# Shaping a nanobody against a DUF4189 protein

An arginine on a strand of the target, a bacterial DUF4189 domain-containing protein, lies against the nanobody's long CDR3 loop. Every structure and binding outcome here comes from computational prediction rather than measurement.

Target sequence: MALVVVGVATPATARDNYGAIAYSPDTRAYGYSYDSRSRAHAEKTAMARCRSYGGGCRVVTWFRNACGALALGDYGGYGGAWAGSRAAAERSALQTCAGSSSDCRVVRWACTSR

Starting nanobody: EVQLLESGGGEVQPGGSLRLSCAASGFTFSTRSMSWYRQAPGKQREWVSTITFSGITYYAESVKGRFTISRDNAKNTLYLQMSSLRAEDTAVYYCATPVPIRDLLISKGNPHYWGQGTLVTVKP

Co-folded model of the target and the binder:
């Protein structure tokens, strides 16, 4: 009879979920991703989605098991930010945008599932 | 009321050229980025090109080197010069500009004002 080793397996690390937001100040295109398996895939997906709406895209935030937000202002200012909650990410994005513009508004947020 | 009116579409042989125009009214044209989109039958609308209010231009990879976007702010007119046309360029072409930020609601996406479109057909 084989010995059964009953060990306390270290819990498999829950898979991290990644997201990103891309934006172009020049064309006002944006794209986002969430629940990607890696930062690189999250950024690539967000960039591809942004580029389908216009050129000049760049990643403005990425996040892991968290939320991201994008705020825009009428005078070309913008802010991308991340935080552990939607509300915090939106506040941070507005704060960043307000440093360079007035009339900032959140235009997109996204959260990972976990 | 924002109005965008495209013209200049038609039939052309492969390798040919066309110039599209978009007459704009109902907003301050000189302060807005302007774009061309196209929609081929059975496909999603896709971005073609953008010119910013300051004249910086961007192109989709599929048209880079063949299409030239320009604007005439005195005439409130957007242009697209298309050269070296191919069968895959067959589509309805739309003029567009984003809805101003002050008019957006939070989490509203990136809506645009659109024209009615002008058909470009590149014959086989």
């Amino acid at each position: 009879m084989a010995l059964v080793v009953v060990g306390v397996a270290t819990p498999a690390t829950a898979r991290d979920n990644y997201g990103a937001i891309a934006y172009s100040p020049d064309t006002r295109a944006y794209g986002y991703s969430y629940d990607s398996r890696s930062r690189a895939h999250a950024e690539k997906t967000a960039m591809a989605r942004c580029r389908s709406y216009g050129g000049g895209c760049r990643v403005v935030t990425w996040f892991r098991n968290a939320c991201g937000a994008l705020a825009l202002g009428d005078y070309g200012g913008y802010g991308g930010a991340w935080a552990g909650s939607r509300a915090a990410a939106e506040r941070s994005a507005l704060q960043t945008c307000a440093g360079s513009s007035s009339d900032c508004r959140v235009v997109r947020w996204a959260c990972t599932s976990r | 009321e924002v109005q965008l009116l495209e013209s200049g579409g038609g039939e052309v042989q492969p390798g040919g050229s066309l110039r599209l125009s978009c007459a704009a009214s109902g907003f301050t044209f000189s302060t807005r980025s302007m774009s061309w989109y196209r929609q081929a039958p059975g496909k999603q609308r896709e971005w073609v090109s953008t010119i910013t209010f300051s004249g910086i231009t961007y192109y989709a990879e599929s048209v880079k080197g063949r299409f030239t976007i320009s604007r005439d702010n005195a005439k409130n007119t957007l242009y697209l010069q298309m050269s070296s046309l191919r069968a895959e360029d067959t589509a309805v072409y739309y003029c567009a500009t984003p809805v101003p930020i002050r008019d957006l609601l939070i989490s509203k996406g990136n809506p645009h004002y659109w024209g009615q479109g002008t058909l470009v057909t590149v014959k086989p």

Numbering runs sequentially along each chain, not by an antibody scheme. Residues belong to the nanobody unless marked as the target's.

At the start, CDR3 meets that arginine, target Arg28, while CDR1 and CDR2 face the loop at target Asp26. Each design mutates the reference, meaning the best design so far, and is compared with it.

## The CDR2 and CDR3 contacts

Problem: Thr50 packs against target Thr27, while Tyr58 hydrogen-bonds to target Asp26, and Val99 and Asn110 to target Arg28. What verdict would you give Thr50 to Ile, Tyr58 to His, Val99 to Leu and Asn110 to Asp?

Solution: Unfavourable; predicted binding goes down. No reliable pose emerges, so disturbed hydrogen bonding is only a possible cause.

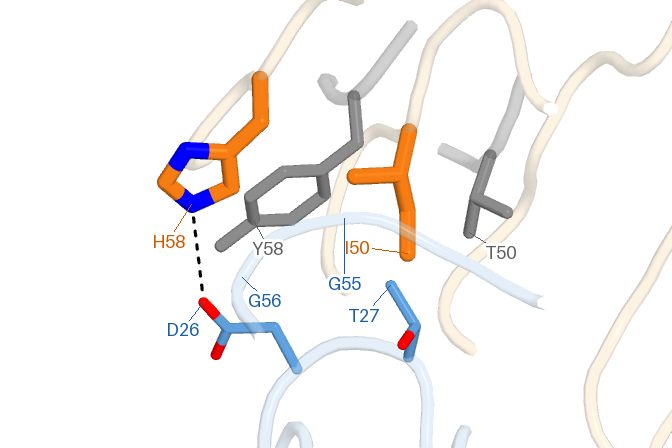
Tyr58 to His and Thr50 to Ile near target Asp26 and Thr27, with old side chains gray, new ones orange and target residues blue. Here and below, any dashes link polar atoms that lie close in one sampled model; the text counts only contacts that most of the models share.

Problem: Ile101 rests on target Arg28, Leu72 and Gly73; Thr31, Leu105 and Lys108 lack steady contacts. Do Thr31 to Arg, Ile101 to Val, Leu105 to Gly and Lys108 to Gly make a weaker binder?

Solution: No, a far stronger one is predicted, and it becomes the reference. Val101 trades target Arg28 for target Arg105, Arg31 stays unengaged, and the glycines graze target residues 105 to 107. Smaller side chains may let CDR3 approach that strand.

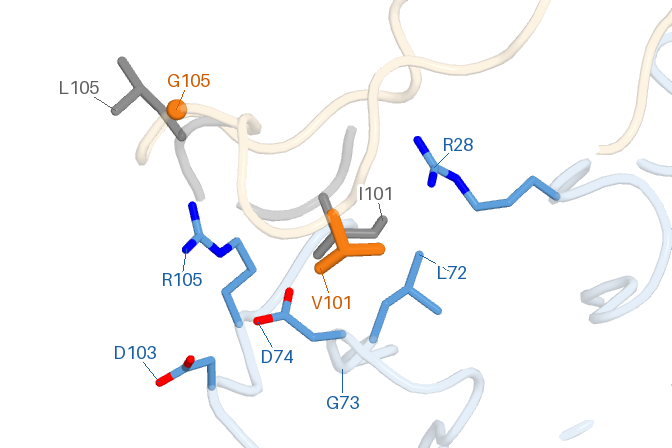
Ile101 to Val and Leu105 to Gly near target Arg28, Leu72 and Arg105.

Problem: Phe53, Ile106 and Ser107 have no lasting contacts. Do Phe53 to Ser, Ile106 to Ser and Ser107 to Pro weaken or strengthen the grip?

Solution: They strengthen the modelled grip and are carried forward. Pro107 packs against target Trp109, Ser106 brushes the strand, and Gly108 gains a backbone hydrogen bond with target Val106. Ser53 stays free, and Trp47 leaves target Gly55. Proline may stiffen the loop while offering its ring to the aromatic surface.

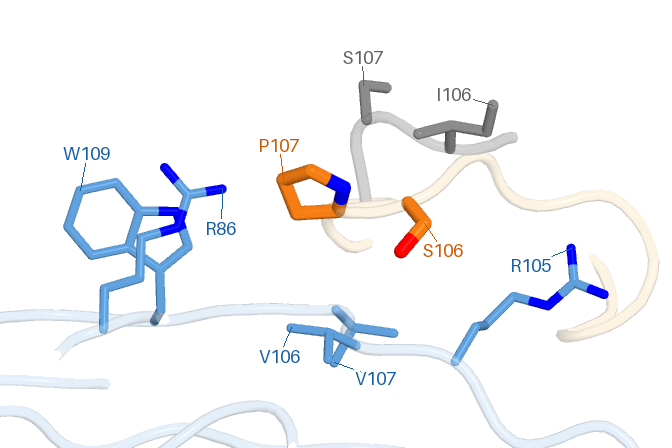
Ser107 to Pro and Ile106 to Ser near target Val106 and Trp109.

Problem: Ile56 grazes target Asp26, Arg102's backbone bonds to target Asp74, and Asn110 bonds to both backbone and side chain of target Arg28. How do Ile56 to Leu, Arg102 to Lys and Asn110 to Arg affect the thermodynamic favourability of binding?

Solution: It is predicted to fall sharply, with no dependable pose. Arg110 may crowd and repel target Arg28.

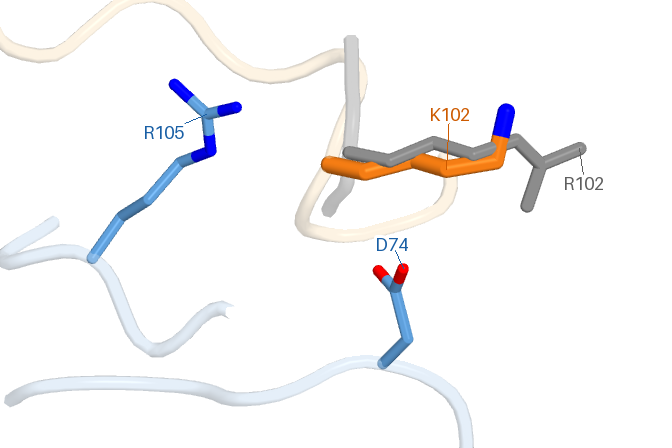
Arg102 to Lys near target Asp74 and Arg105.

## Around target Asp26 and Arg28

Problem: Ser33 bonds to the backbone of target Asp26, which Thr52 and Ile56 also touch; Asn110 holds target Arg28. What verdict would you give Ser33 to Ala, Thr52 to Ser, Ile56 to Thr and Asn110 to Gln?

Solution: Unfavourable; computed binding goes down. Ser52 and Thr56 keep their contacts, but Ala33 and Gly108 lose their hydrogen bonds. Gln110 leaves target Arg28 for target Tyr30 and Tyr53, perhaps being too long. A new salt bridge from Arg102 to target Asp74 does not make up the loss.

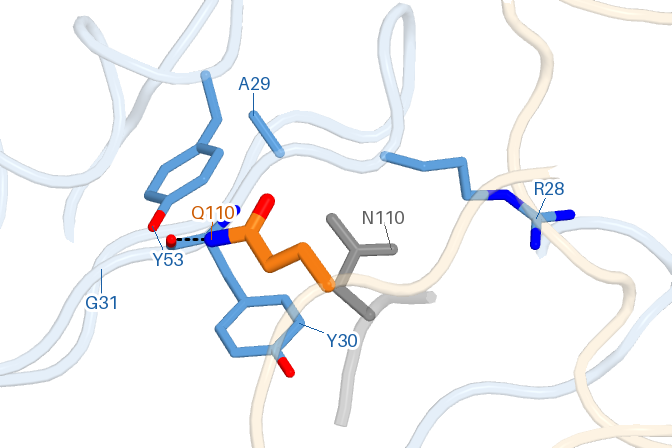
Asn110 to Gln near target Arg28, Tyr30 and Tyr53.

Problem: Ser33 and Ile56 meet target Asp26, Thr50 meets target Thr27, and Arg102 bonds to target Asp74. Do Ser33 to Thr, Thr50 to Arg, Ile56 to Tyr and Arg102 to Ile make a weaker binder?

Solution: Yes, far weaker in the prediction, and its placement is uncertain. The bulkier residues may crowd the target loop.

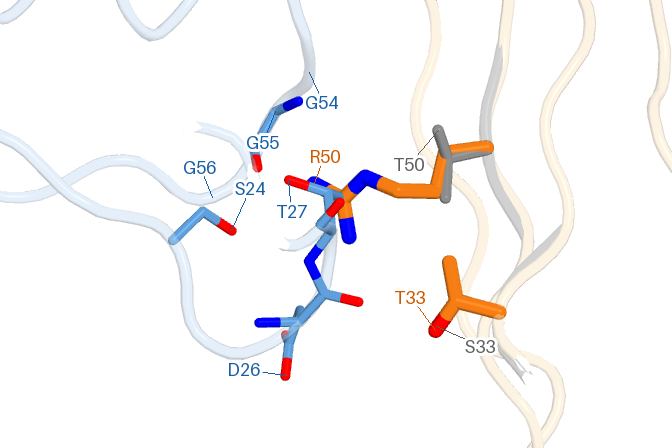
Thr50 to Arg and Ser33 to Thr, laid onto the reference pose, near target Asp26 and Thr27.

Problem: Pro98 lies against target Arg28, Pro100 skims it, and Arg102 bonds to target Asp74. Do Pro98 to Leu, Pro100 to Leu and Arg102 to Lys weaken or strengthen the grip?

Solution: They greatly weaken the predicted grip, leaving no trustworthy pose. The prolines may hold CDR3 in shape, although Lys102 could also contribute to the loss.

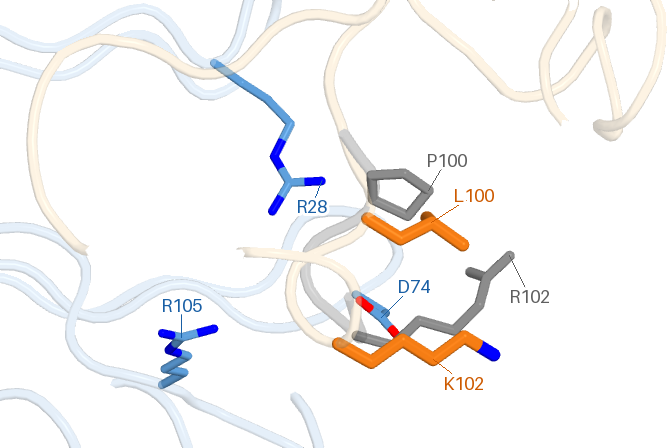
Arg102 to Lys and Pro100 to Leu near target Arg28 and Asp74.

Problem: Ile56 and Tyr58 contact target Asp26, Arg102 target Asp74, and Asn110 target Arg28. How do Ile56 to Phe, Tyr58 to His, Arg102 to Tyr and Asn110 to Asp affect the favourability of binding?

Solution: It drops steeply in the computation, and no clear pose results. Histidine may lack tyrosine's reach, and aspartate lacks asparagine's hydrogen-bond donor.

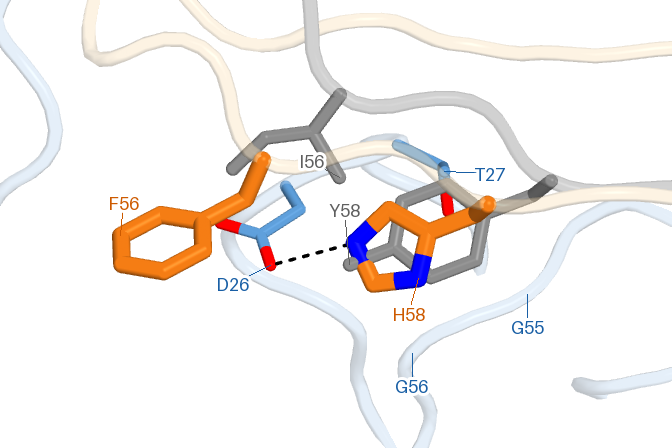
Tyr58 to His and Ile56 to Phe near target Asp26 and Thr27.

## CDR3 and the target's strands

Problem: Val99's backbone bonds to target Arg28, Ser106 brushes target Arg105 and Val106, and His112 has no steady partner. What verdict would you give Val99 to Pro, Ser106 to Pro and His112 to Leu?

Solution: Strongly unfavourable; predicted binding goes far down. Pro99 keeps the backbone bond, while Pro106 and Leu112 make no steady contact. Arg102 gains a salt bridge, but Asn110 loses its bond to target Arg28's side chain, and Gly108 its bond to target Val106. The added prolines may distort the loop.

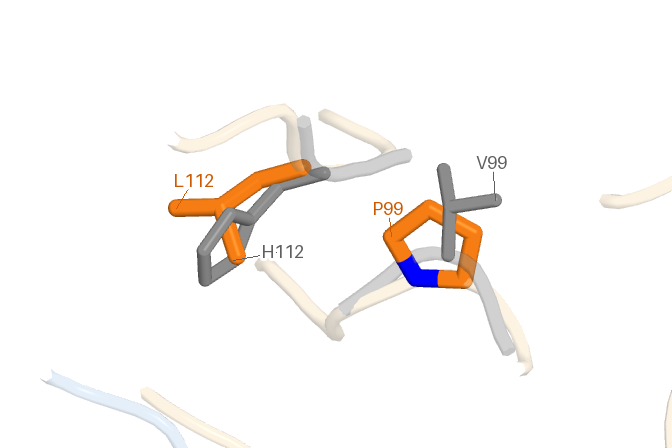
Val99 to Pro and His112 to Leu, with no target residue close enough to draw.

Problem: Ser106 skims target Val106, Gly109 pairs backbones with target Val107, and Asn110 holds target Arg28. Do Ser106 to Met, Gly109 to Arg and Asn110 to Asp make a weaker binder?

Solution: Yes, a much weaker one is expected, with no reliable pose. A side chain at 109 may obstruct backbone pairing, and Asp110 is again suspect.

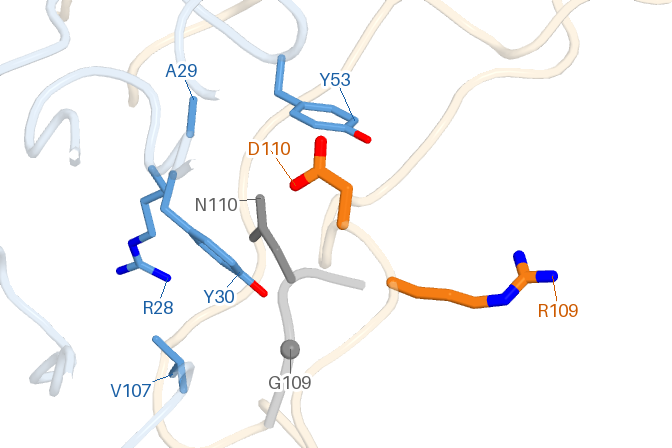
Asn110 to Asp and Gly109 to Arg near target Arg28, Tyr30 and Val107.

Problem: Ser33 bonds to target Asp26, Gly105 grazes target Arg105 and Val106, and Pro111 grazes target Arg28. Do Ser33 to Arg, Gly105 to Met and Pro111 to Val weaken or strengthen the grip?

Solution: They greatly weaken the modelled grip. Arg33 bonds to the backbone of target Pro25 and Asp26 but brings positive charge beside target Arg28. Val111 keeps its light contact, Met105 leaves the strand, and Asn110 and Gly108 lose their hydrogen bonds. Repulsion and bulk plausibly both contribute.

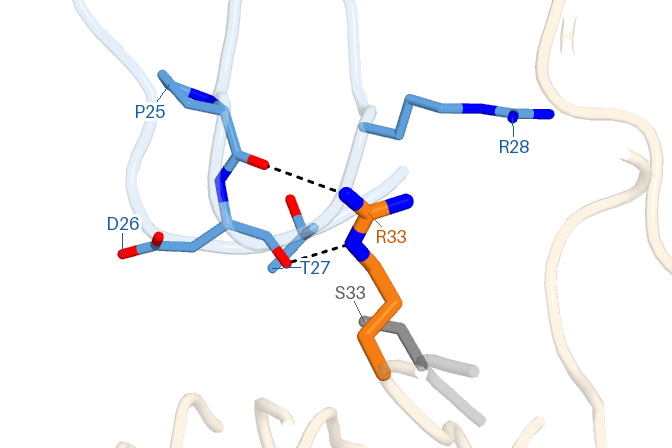
Ser33 to Arg near target Pro25, Asp26 and Arg28.

Problem: Val99 bonds to target Arg28, Val101 sits against target Leu72, Gly73 and Arg105, and Gly109 pairs with target Val107. How do Val99 to Pro, Val101 to Tyr and Gly109 to Val affect the favourability of binding?

Solution: It is predicted to fall greatly, and the pose is unresolved. Positions 101 and 109 may have too little room for these replacements.

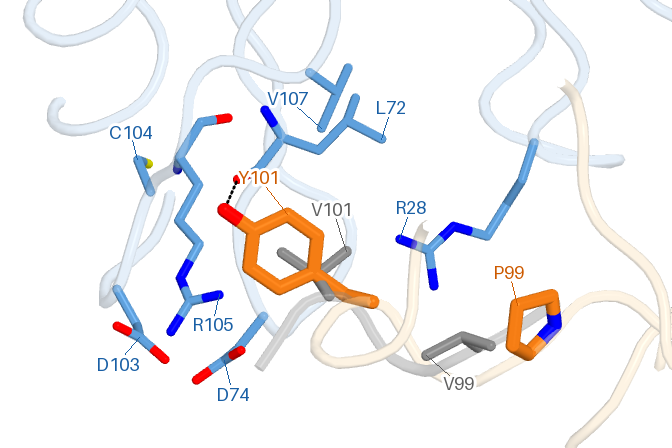
Val101 to Tyr and Val99 to Pro near target Arg28, Leu72 and Arg105.

Problem: Ser33 bonds to target Asp26 and Leu104's backbone to target Arg105, while Pro100 and Asn110 meet target Arg28. What verdict would you give Ser33 to Lys, Pro100 to Ala, Leu104 to Thr and Asn110 to Ile?

Solution: Very unfavourable; computed binding plunges, without a convincing pose. Isoleucine's side chain cannot hydrogen-bond, and Lys33 may repel target Arg28.

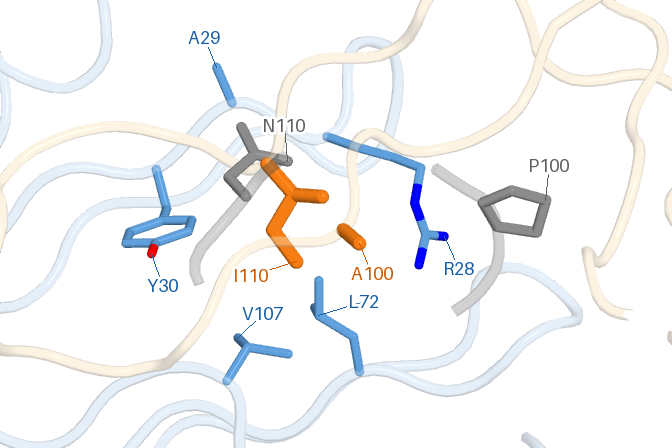
Asn110 to Ile and Pro100 to Ala near target Arg28 and Tyr30.

## CDR2 and the flanks of CDR3

Problem: Tyr58 covers target Asp26, Thr27, Gly55 and Gly56, Arg102 bonds to target Asp74, and Ser106 skims target Val106. Do Tyr58 to Glu, Arg102 to Gly and Ser106 to Thr make a weaker binder?

Solution: Yes, far weaker by prediction, with no settled placement. Glu58 gives up the aromatic ring and may repel target Asp26.

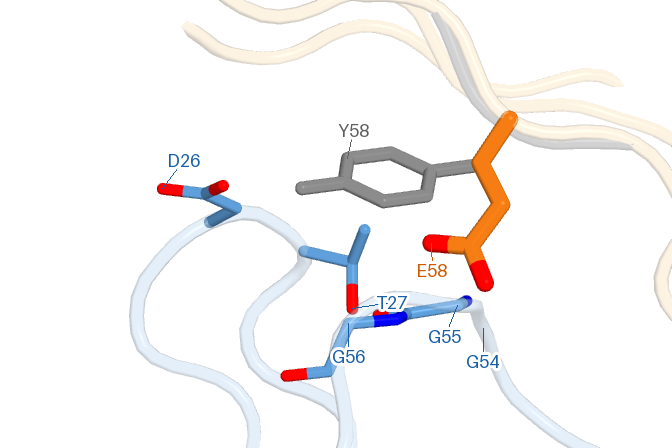
Tyr58 to Glu, laid onto the reference pose, near target Asp26, Thr27 and Gly55.

Problem: Thr52 rests on target Asp26, Ile56 grazes it, and His112 lacks a steady contact. Do Thr52 to Ser, Ile56 to Thr and His112 to Leu weaken or strengthen the grip?

Solution: They strengthen the predicted grip, giving a new reference. Contacts do not explain why: these positions behave as before, and Ser33 and Gly108 even lose hydrogen bonds. The earlier losses involving these mutations probably came from the accompanying changes.

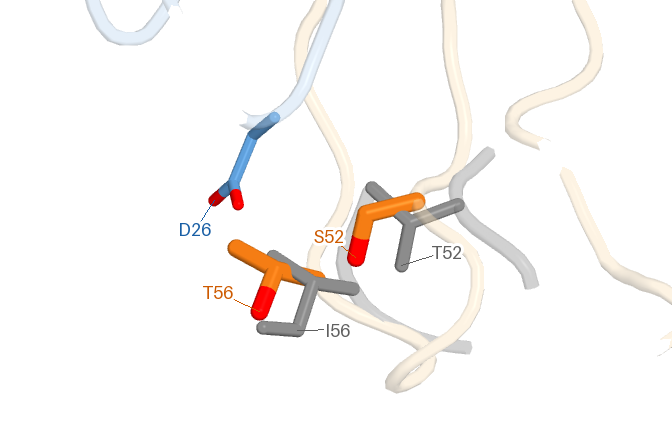
Thr52 to Ser and Ile56 to Thr near target Asp26.

Problem: Ser52 and Thr56 touch target Asp26, Ser53 is free, and Gly108 brushes target Val106. How do Ser52 to Thr, Ser53 to Phe, Thr56 to Ile and Gly108 to Lys affect the favourability of binding?

Solution: It falls sharply in the model, with no reliable pose. All four restore starting residues. The first three coexist in the first improved design, so Lys108 is the likeliest cause, perhaps crowding the remodelled loop.

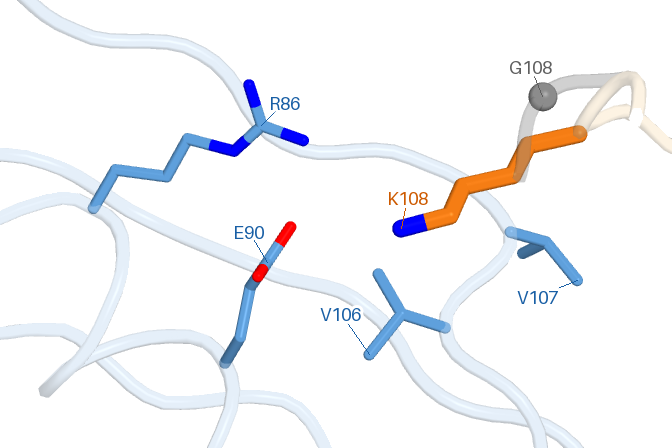
Gly108 to Lys near target Arg86, Glu90 and Val106.

Problem: Val99 and Asn110 bond to target Arg28, and Ser106 grazes target Val106. What verdict would you give Val99 to Ile, Ser106 to Gly and Asn110 to Ser?

Solution: Strongly unfavourable; predicted binding goes far down, and the pose is uncertain. Serine may be too short to reproduce asparagine's bonds.

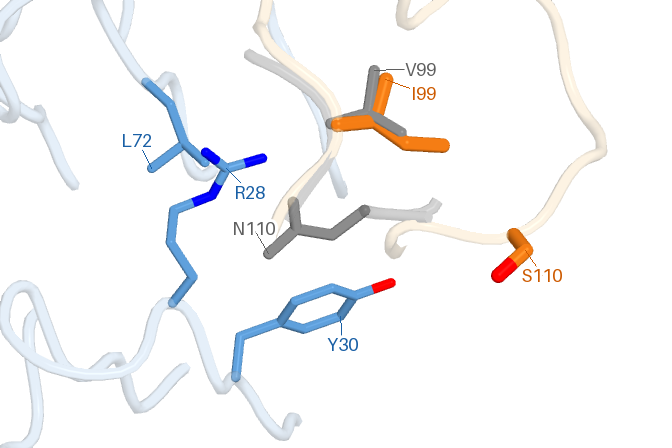
Asn110 to Ser and Val99 to Ile, laid onto the reference pose, near target Arg28 and Tyr30.

## The whole interface

The best design, predicted to bind far better than the start, carries Arg31, Ser52, Ser53, Thr56, Val101, Gly105, Ser106, Pro107, Gly108 and Leu112.

Final sequence: EVQLLESGGGEVQPGGSLRLSCAASGFTFSRRSMSWYRQAPGKQREWVSTISSSGTTYYAESVKGRFTISRDNAKNTLYLQMSSLRAEDTAVYYCATPVPVRDLGSPGGNPLYWGQGTLVTVKP

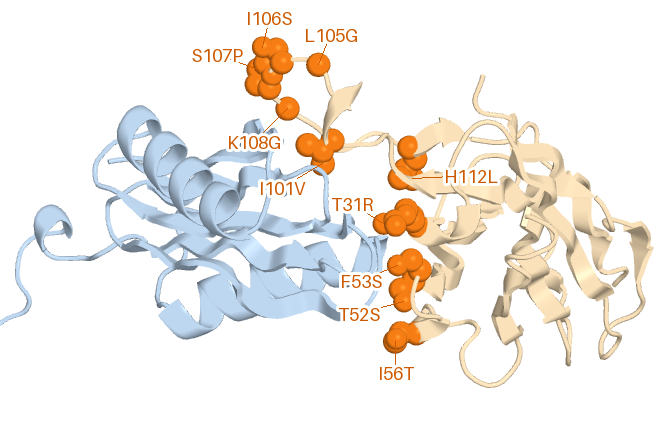
The final complex, with the target pale blue, the binder pale orange and side chains that differ from the start as orange spheres.

Because mutations come in groups, individual preferences are inferences. Around target Arg28, the predictions favour Pro98 for packing, Val99 for its backbone bond and the short, neutral amide of Asn110; every design replacing that asparagine fares worse. At target Asp26 and Thr27, they favour aromatic, hydrogen-bonding Tyr58 with small polar residues at 50, 52 and 56, while Trp47 covers target Ser52, Tyr53 and Gly54.

Along CDR3, they favour compact Val101 against target Leu72, positive Arg102 beside target Asp74, Pro107, and glycines at 105, 108 and 109. The backbones of Leu104 and Gly109 bond to target Arg105 and Val107, respectively. They disfavour positive charge at 33 or 110, negative charge at 58 or 110, bulk at 101 or the glycines, and adding or removing prolines between 98 and 100.